Biochemist: The target is RNA 2',3'-cyclic phosphodiesterase from Gammaproteobacteria: MTARLFFALVPPTELADDIVPRAARLGLGGRLETPSRLHLTLAFHGACDHKTVSRLMARGQAVRGAAFTLSIDRVGGFRRARSVWFGPERAPQRLHDLAGELAPDGVDPTSFTPHITVIRDCAPPTPRPLFPPLIWHVSHVALIESGRQGAPGAYRQLARWRLPDAPGA

The starting nanobody, numbered sequentially along its chain, is: QVQLQESGGGLVQAGGSLRLSCAASGTTVSDNSMGWYRQAPGKQREWVAGILSETLIAYADFVKGRFTISRDNAKNTVFLQMNSLKPEDTAVYYCNRLLDALNGIVDPWGKGTQVTVSS

Predicted structure:
């Protein structure tokens, strides 16, 4: 009846295939993510009923703002989640604005920490640079259905919206 | 090659009903999130309804319970039942896969089917 939904940026295949070897070269334990599961979560909505799903579709279609470049230049992690991620040291304001447009009501906008989980079941390292950085030209937003909180069972893209090219980008 | 053929439009009085059909070839409607869109003259194409999965269906706010999207997997066809039609529903209606239906520029759309609602 309900579905677990979230908005995310999904790296293009070329970038996803670069990310996983970079994570492996860190020499950390844990379980590497597969390229097909890589994403940067913009907004998690959890279990959604029919009315909420319709509202999320409308929200995705109403997204404003142009495509932008994201520099993935930092390694970090979440100790409680036991995960390692790659992410931007300083995210562009457009990424924060996009996450805010898609967030559930009442979510603190300062709680958004943009990241791509690359290793699970791993104590995270001290944050440090990822060099050379991975460059991501962000051009689409996806609405994704989760297979029960990352259980084996795929993430499924339900819809995807193109961001228009930036003027003078 | 994906082809989408819309049908079932026509002229109807306000309050009337129409059932639109979208026959697909080169793709399987049950494997895709499918949707209906509409475009009135001088306006941008807008999303109307979607079947996102076997059990997950969504509608634009303006539908307000008047339309029902469905599919027949054996016929590889998506439907839009439109009831309580209003003059502002007048538009060309299109179907597409939701992952290919971008705001703005587009891979091939079908020709659409004209719906005209007279007062």

Structural biologist: All the structures and outcomes here are computed, and none is measured.

Biochemist: What does A58P do in the binder's CDR2?

Structural biologist: Computed binding drops sharply. Ala58 rests against Val53 and Ser54 in a target helix, whereas the proline variant has no reliable pose. Proline may distort the backbone or crowd this close contact.

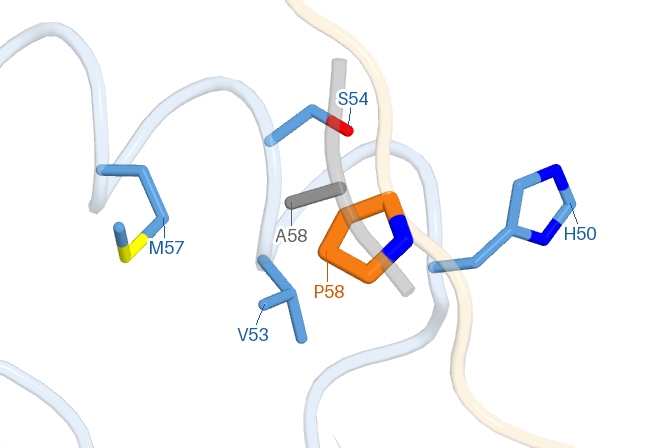
A58P beside target Val53 and Ser54, with the old side chain gray, the new one orange and target residues blue. Each close-up shows one of several predicted models, with close polar atoms joined by dashes; a bond that most other predictions lack is treated as absent in the text.

Biochemist: And L102E, in CDR3?

Structural biologist: It is much less likely to bind, by the model. Leu102 only grazes target Arg160, Trp161 and Arg162. Glutamate might seem a natural partner for those arginines, but the model cannot place the variant with confidence, so nearby opposite charge appears insufficient.

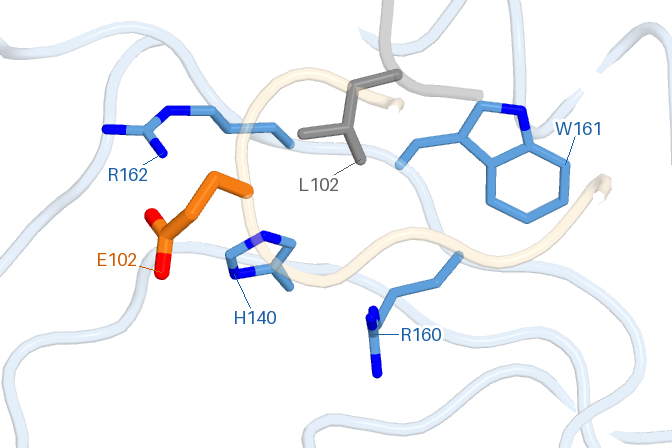
L102E overlaid on the earlier pose, near target Arg160, Trp161 and Arg162.

Biochemist: What about L52R with L99I?

Structural biologist: Expect a far weaker binder. In CDR2, Leu52 packs against target Met57 and Leu158, and its backbone hydrogen-bonds to Arg156. In CDR3, Leu99 lies against target Gln157 and Ala159, with a backbone hydrogen bond to Arg160. No dependable pose remains, and either the new charge or isoleucine's branching near the backbone could be responsible.

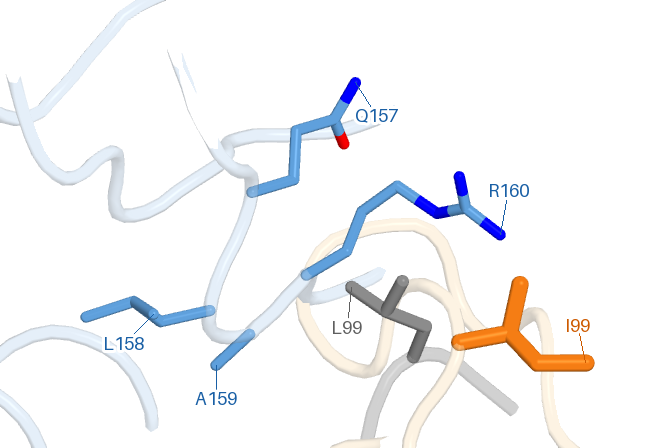
L99I overlaid on the earlier pose, along target Gln157 to Arg160.

Biochemist: Suppose L52R comes with L98M instead?

Structural biologist: That too is computed to be very unfavorable, with no settled pose. The binder's Leu98 normally touches target Met57 and Ala159. Arginine at 52, against a hydrophobic patch, is the shared suspect, although it is never tested alone.

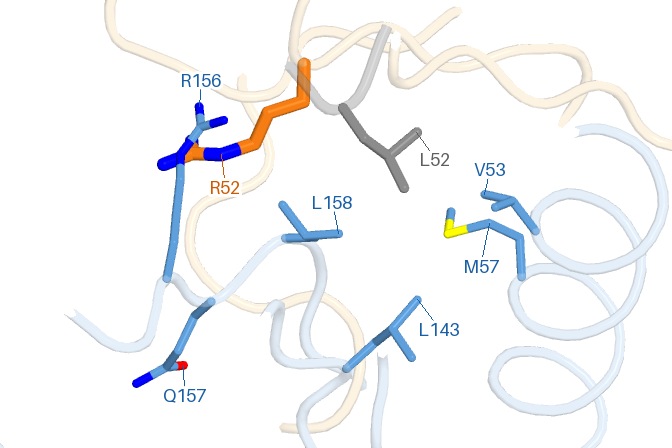
L52R overlaid on the earlier pose, near target Met57, Arg156 and Leu158.

Biochemist: How do L102Y and V106K fare in CDR3?

Structural biologist: Computed binding goes up, and this becomes the running best. Where leucine made glancing contact, Tyr102 hydrogen-bonds to target Gln61 and packs against Trp161 and Arg162. Neither valine nor lysine at 106 holds a steady contact, so tyrosine is the likelier contributor, though the pair doesn't separate them.

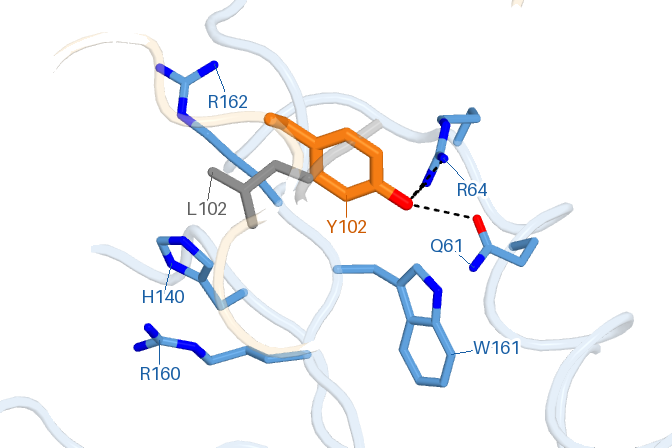
L102Y among target Gln61, Trp161 and Arg162.

Biochemist: On that background, what about L52I and Y59F in CDR2?

Structural biologist: The variant is far less likely to bind, by the model. Ile52 keeps target Met57 and Leu158 and adds Val53, while Phe59 retains the backbone hydrogen bond to Ser54. Elsewhere, binder Leu56 gains target His50, but binder Ala58 loses Met57 and Leu98 loses its backbone bond to Arg160. These modest shifts don't fully explain so large a fall.

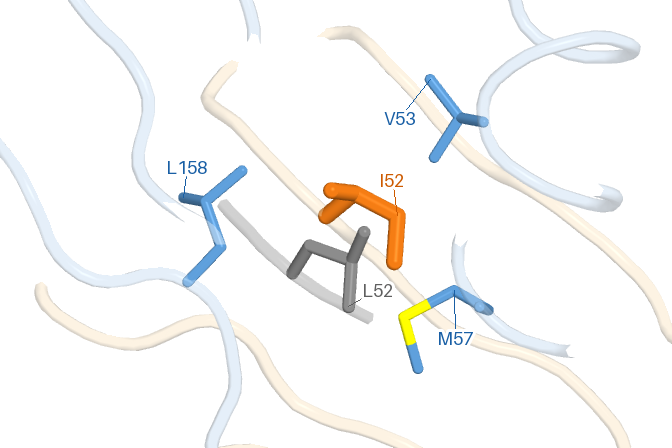
L52I against target Val53, Met57 and Leu158.

Biochemist: What happens with S33P in CDR1?

Structural biologist: The model expects a stronger binder, so Pro33 joins the running best. Ser33 hydrogen-bonds to the backbone of target Leu158, and proline trades that bond for packing against the same residue. Nonpolar contact may suit this spot better, and the ring could also steady the loop.

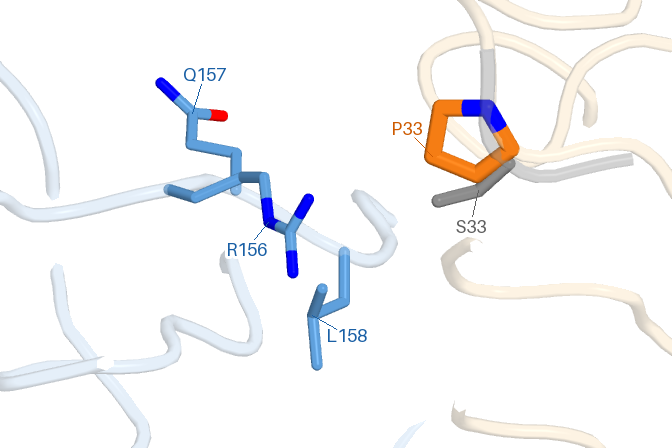
S33P beside target Arg156, Gln157 and Leu158.

Biochemist: And L99F alone?

Structural biologist: Computed binding goes down steeply. Leu99 fits along the target strand at Gln157 and Ala159, bonding through its backbone to Arg160, but phenylalanine leaves the pose uncertain. Both side chains are hydrophobic, which suggests that size and shape matter here.

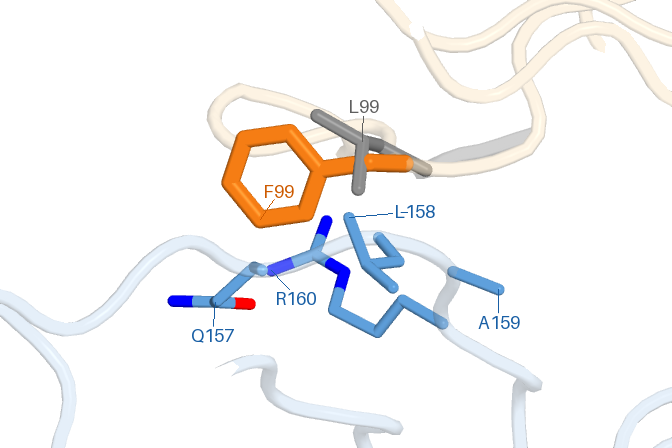
L99F along target Gln157 to Arg160.

Biochemist: How about L99Q with D100Y?

Structural biologist: Together they are computed to be strongly unfavorable, and no convincing pose emerges. Glutamine makes position 99 polar, while tyrosine removes the charge behind binder Asp100's salt bridge to target Arg160. Either could unsettle CDR3.

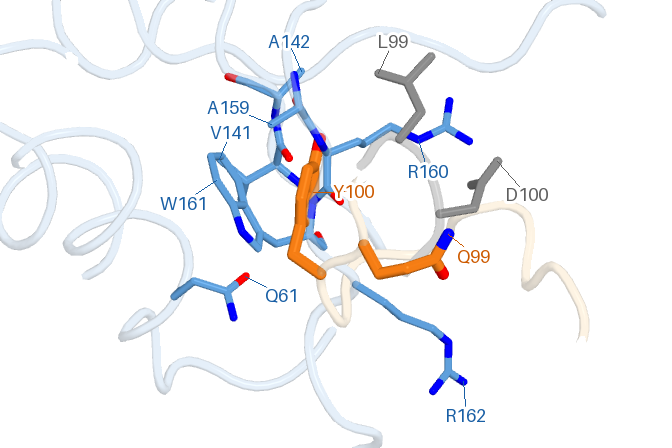
L99Q and D100Y overlaid on the earlier pose, near target Ala159, Arg160 and Trp161.

Biochemist: What do T55D in CDR2 and I105G in CDR3 do?

Structural biologist: The variant is more likely to bind, by the model, and both substitutions carry forward. Thr55 merely brushes target Met1, whereas Asp55 forms a salt bridge with Arg148. Binder Leu56 also gains packing against target Val53. Position 105 has no lasting contact before or after, so the charge pair is the plausible cause, though glycine could act through loop shape.

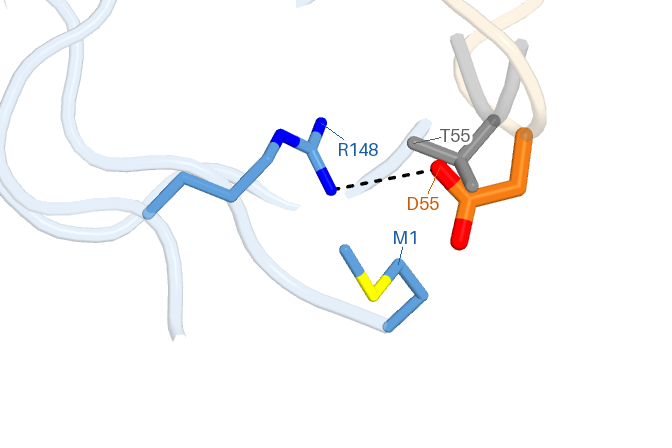
T55D with target Met1 and Arg148.

Biochemist: And L52F with S53Q, both in CDR2?

Structural biologist: This is expected to be a much weaker binder, and its pose shifts. Phe52 keeps target Leu158 but exchanges Met57 for Val53. Binder Ser53's hydrogen bond to Arg148 gives way to Gln53 packing and backbone bonding with Arg156. Binder Glu54 gains salt bridges to both arginines, and framework Trp47 reaches target Ser54. However, Pro33 loses Leu158, Asp55 loses Arg148 and Leu56 loses Ala3. The bulkier pair seems to displace the binder, and the new contacts don't compensate.

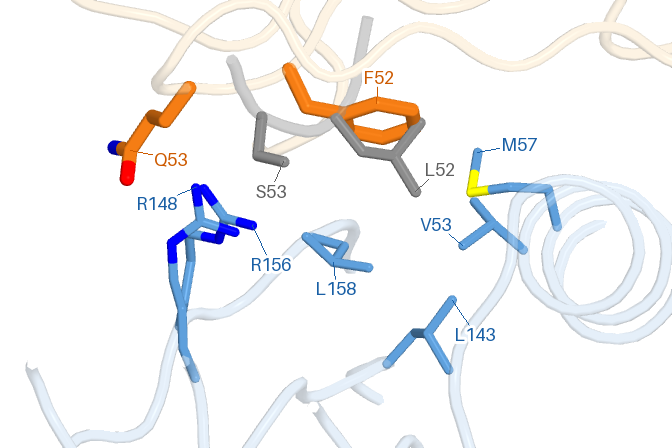
L52F and S53Q near target Val53, Arg148, Arg156 and Leu158.

Biochemist: What if Y102L restores the original leucine?

Structural biologist: Computed binding goes down. Tyr102 hydrogen-bonds to target Gln61 and packs against it and Trp161, while leucine only skims those residues and Arg162. This single substitution supports crediting tyrosine for the earlier gain.

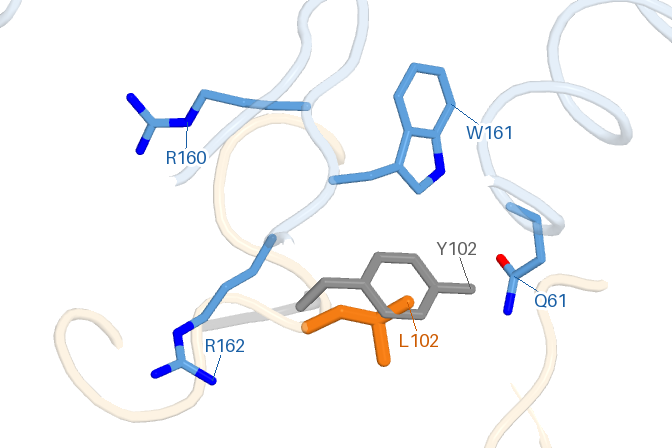
Y102L near target Gln61, Trp161 and Arg162.

Biochemist: What comes of A58N with L99I?

Structural biologist: They are computed to be highly unfavorable, with no trustworthy pose. Asparagine may be too large or polar for alanine's place against target Val53 and Ser54. Isoleucine may disturb leucine's fit along Gln157, Ala159 and Arg160. Their effects can't be separated.

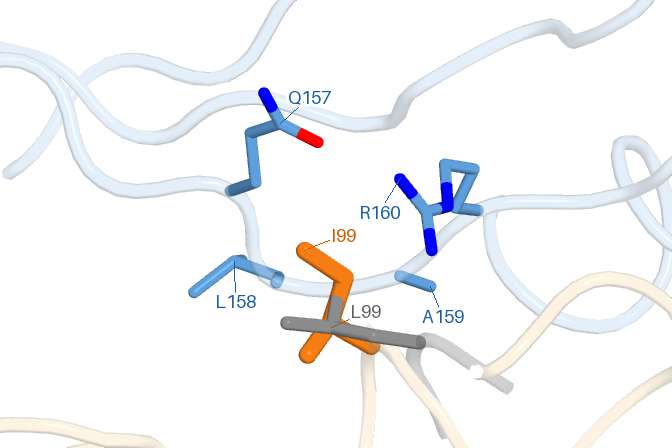
L99I beside target Gln157, Ala159 and Arg160.

Biochemist: And L52N with L98F?

Structural biologist: Binding becomes far less likely, by the model, which finds no clear pose. Both leucines touch target Met57, with Leu52 also on Leu158, and Leu98 on Ala159 and backbone-bonded to Arg160. Added polarity on one side or bulk on the other could spoil that hydrophobic cluster.

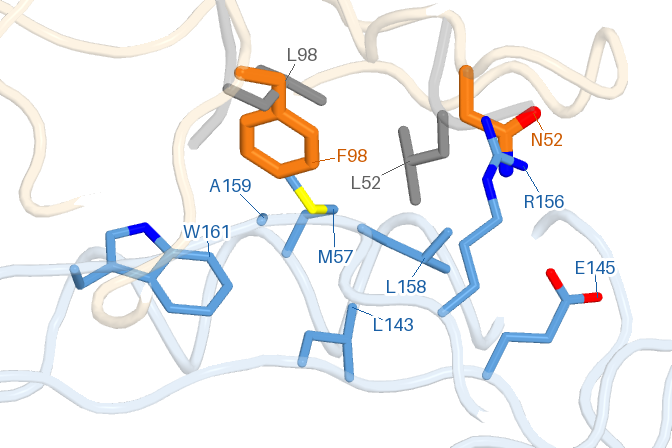
L52N and L98F overlaid on the earlier pose, around target Met57, Leu158 and Ala159.

Biochemist: What about D55G together with Y102L?

Structural biologist: Computed binding falls a long way, and the pose becomes unreliable. The variant gives up the side chains that bridge to target Arg148 and engage Gln61 and Trp161. Y102L alone costs less, suggesting that Asp55 matters too, through its charge or because glycine loosens the loop.

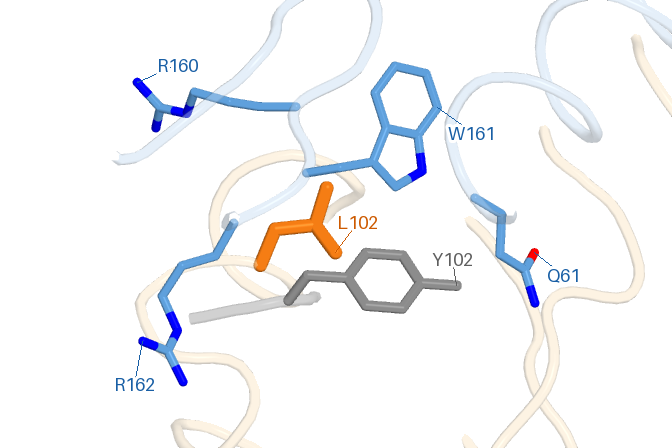
Y102L overlaid on the earlier pose, near target Gln61 and Trp161.

Biochemist: And Y59L with Y102Q?

Structural biologist: Computed binding is about the same, so the running best stays. Leu59 preserves the backbone hydrogen bond to target Ser54. Gln102 still hydrogen-bonds to Gln61 and packs against Trp161, and adds a backbone bond to Arg162, while binder Ala58 gains contact with Met57. An aromatic ring seems dispensable at both positions, at least in this combination.

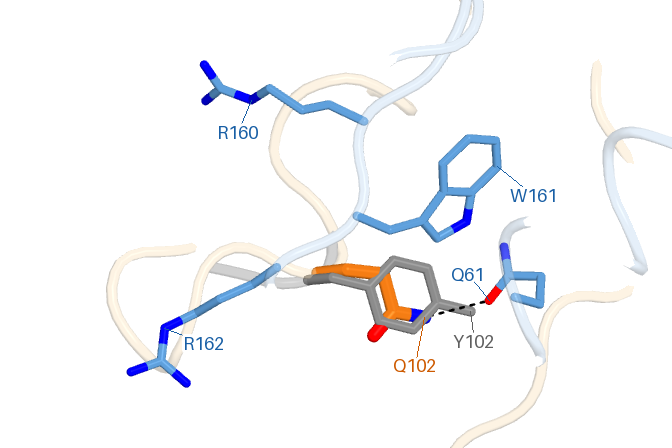
Y102Q among target Gln61, Trp161 and Arg162.

Biochemist: Which design comes out best overall?

Structural biologist: The one carrying S33P, T55D, L102Y, I105G and V106K. It has a confidently modelled interface and is expected to be a much stronger binder than the start: QVQLQESGGGLVQAGGSLRLSCAASGTTVSDNPMGWYRQAPGKQREWVAGILSEDLIAYADFVKGRFTISRDNAKNTVFLQMNSLKPEDTAVYYCNRLLDAYNGGKDPWGKGTQVTVSS

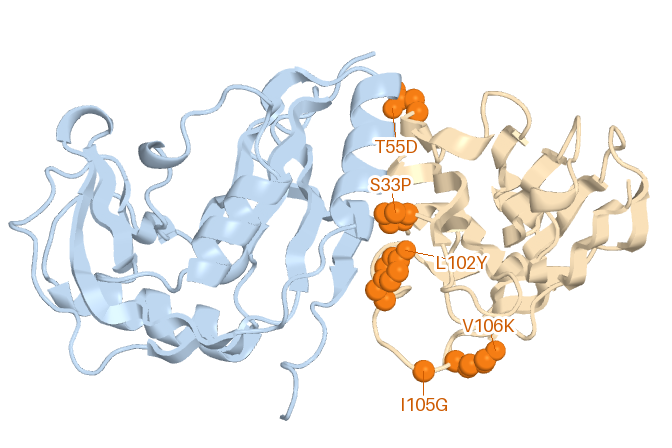
The final complex, with the target pale blue, the binder pale orange and side chains that differ from the start as orange spheres.

Biochemist: So what does this target want from a binder?

Structural biologist: The predictions favor a closely fitted nonpolar center. Binder Pro33, Trp47, Leu52 and Leu98 cover target Met57, Leu158 and Ala159, Leu99 follows the strand, and Leu56 and the small Ala58 meet Val53. Backbone hydrogen bonds link binder positions 57 and 59 to the target helix, and 98 and 99 to Arg160.

Around that center, they favor acidic side chains at binder positions 55 and 100, facing target Arg148 and Arg160, with Ser53 also bonding to Arg148. Position 102 appears to want a neutral polar side chain, tyrosine or perhaps glutamine, that reaches Gln61 while resting on Trp161.

They disfavor proline at 58, phenylalanine at 99, and glutamate or leucine at 102. Every variant replacing Leu52, Leu98 or Leu99 fares much worse in the model, even with similar side chains. Most of those carry a second substitution, so individual blame is uncertain, but the predictions favor keeping these leucines and adding contacts around them.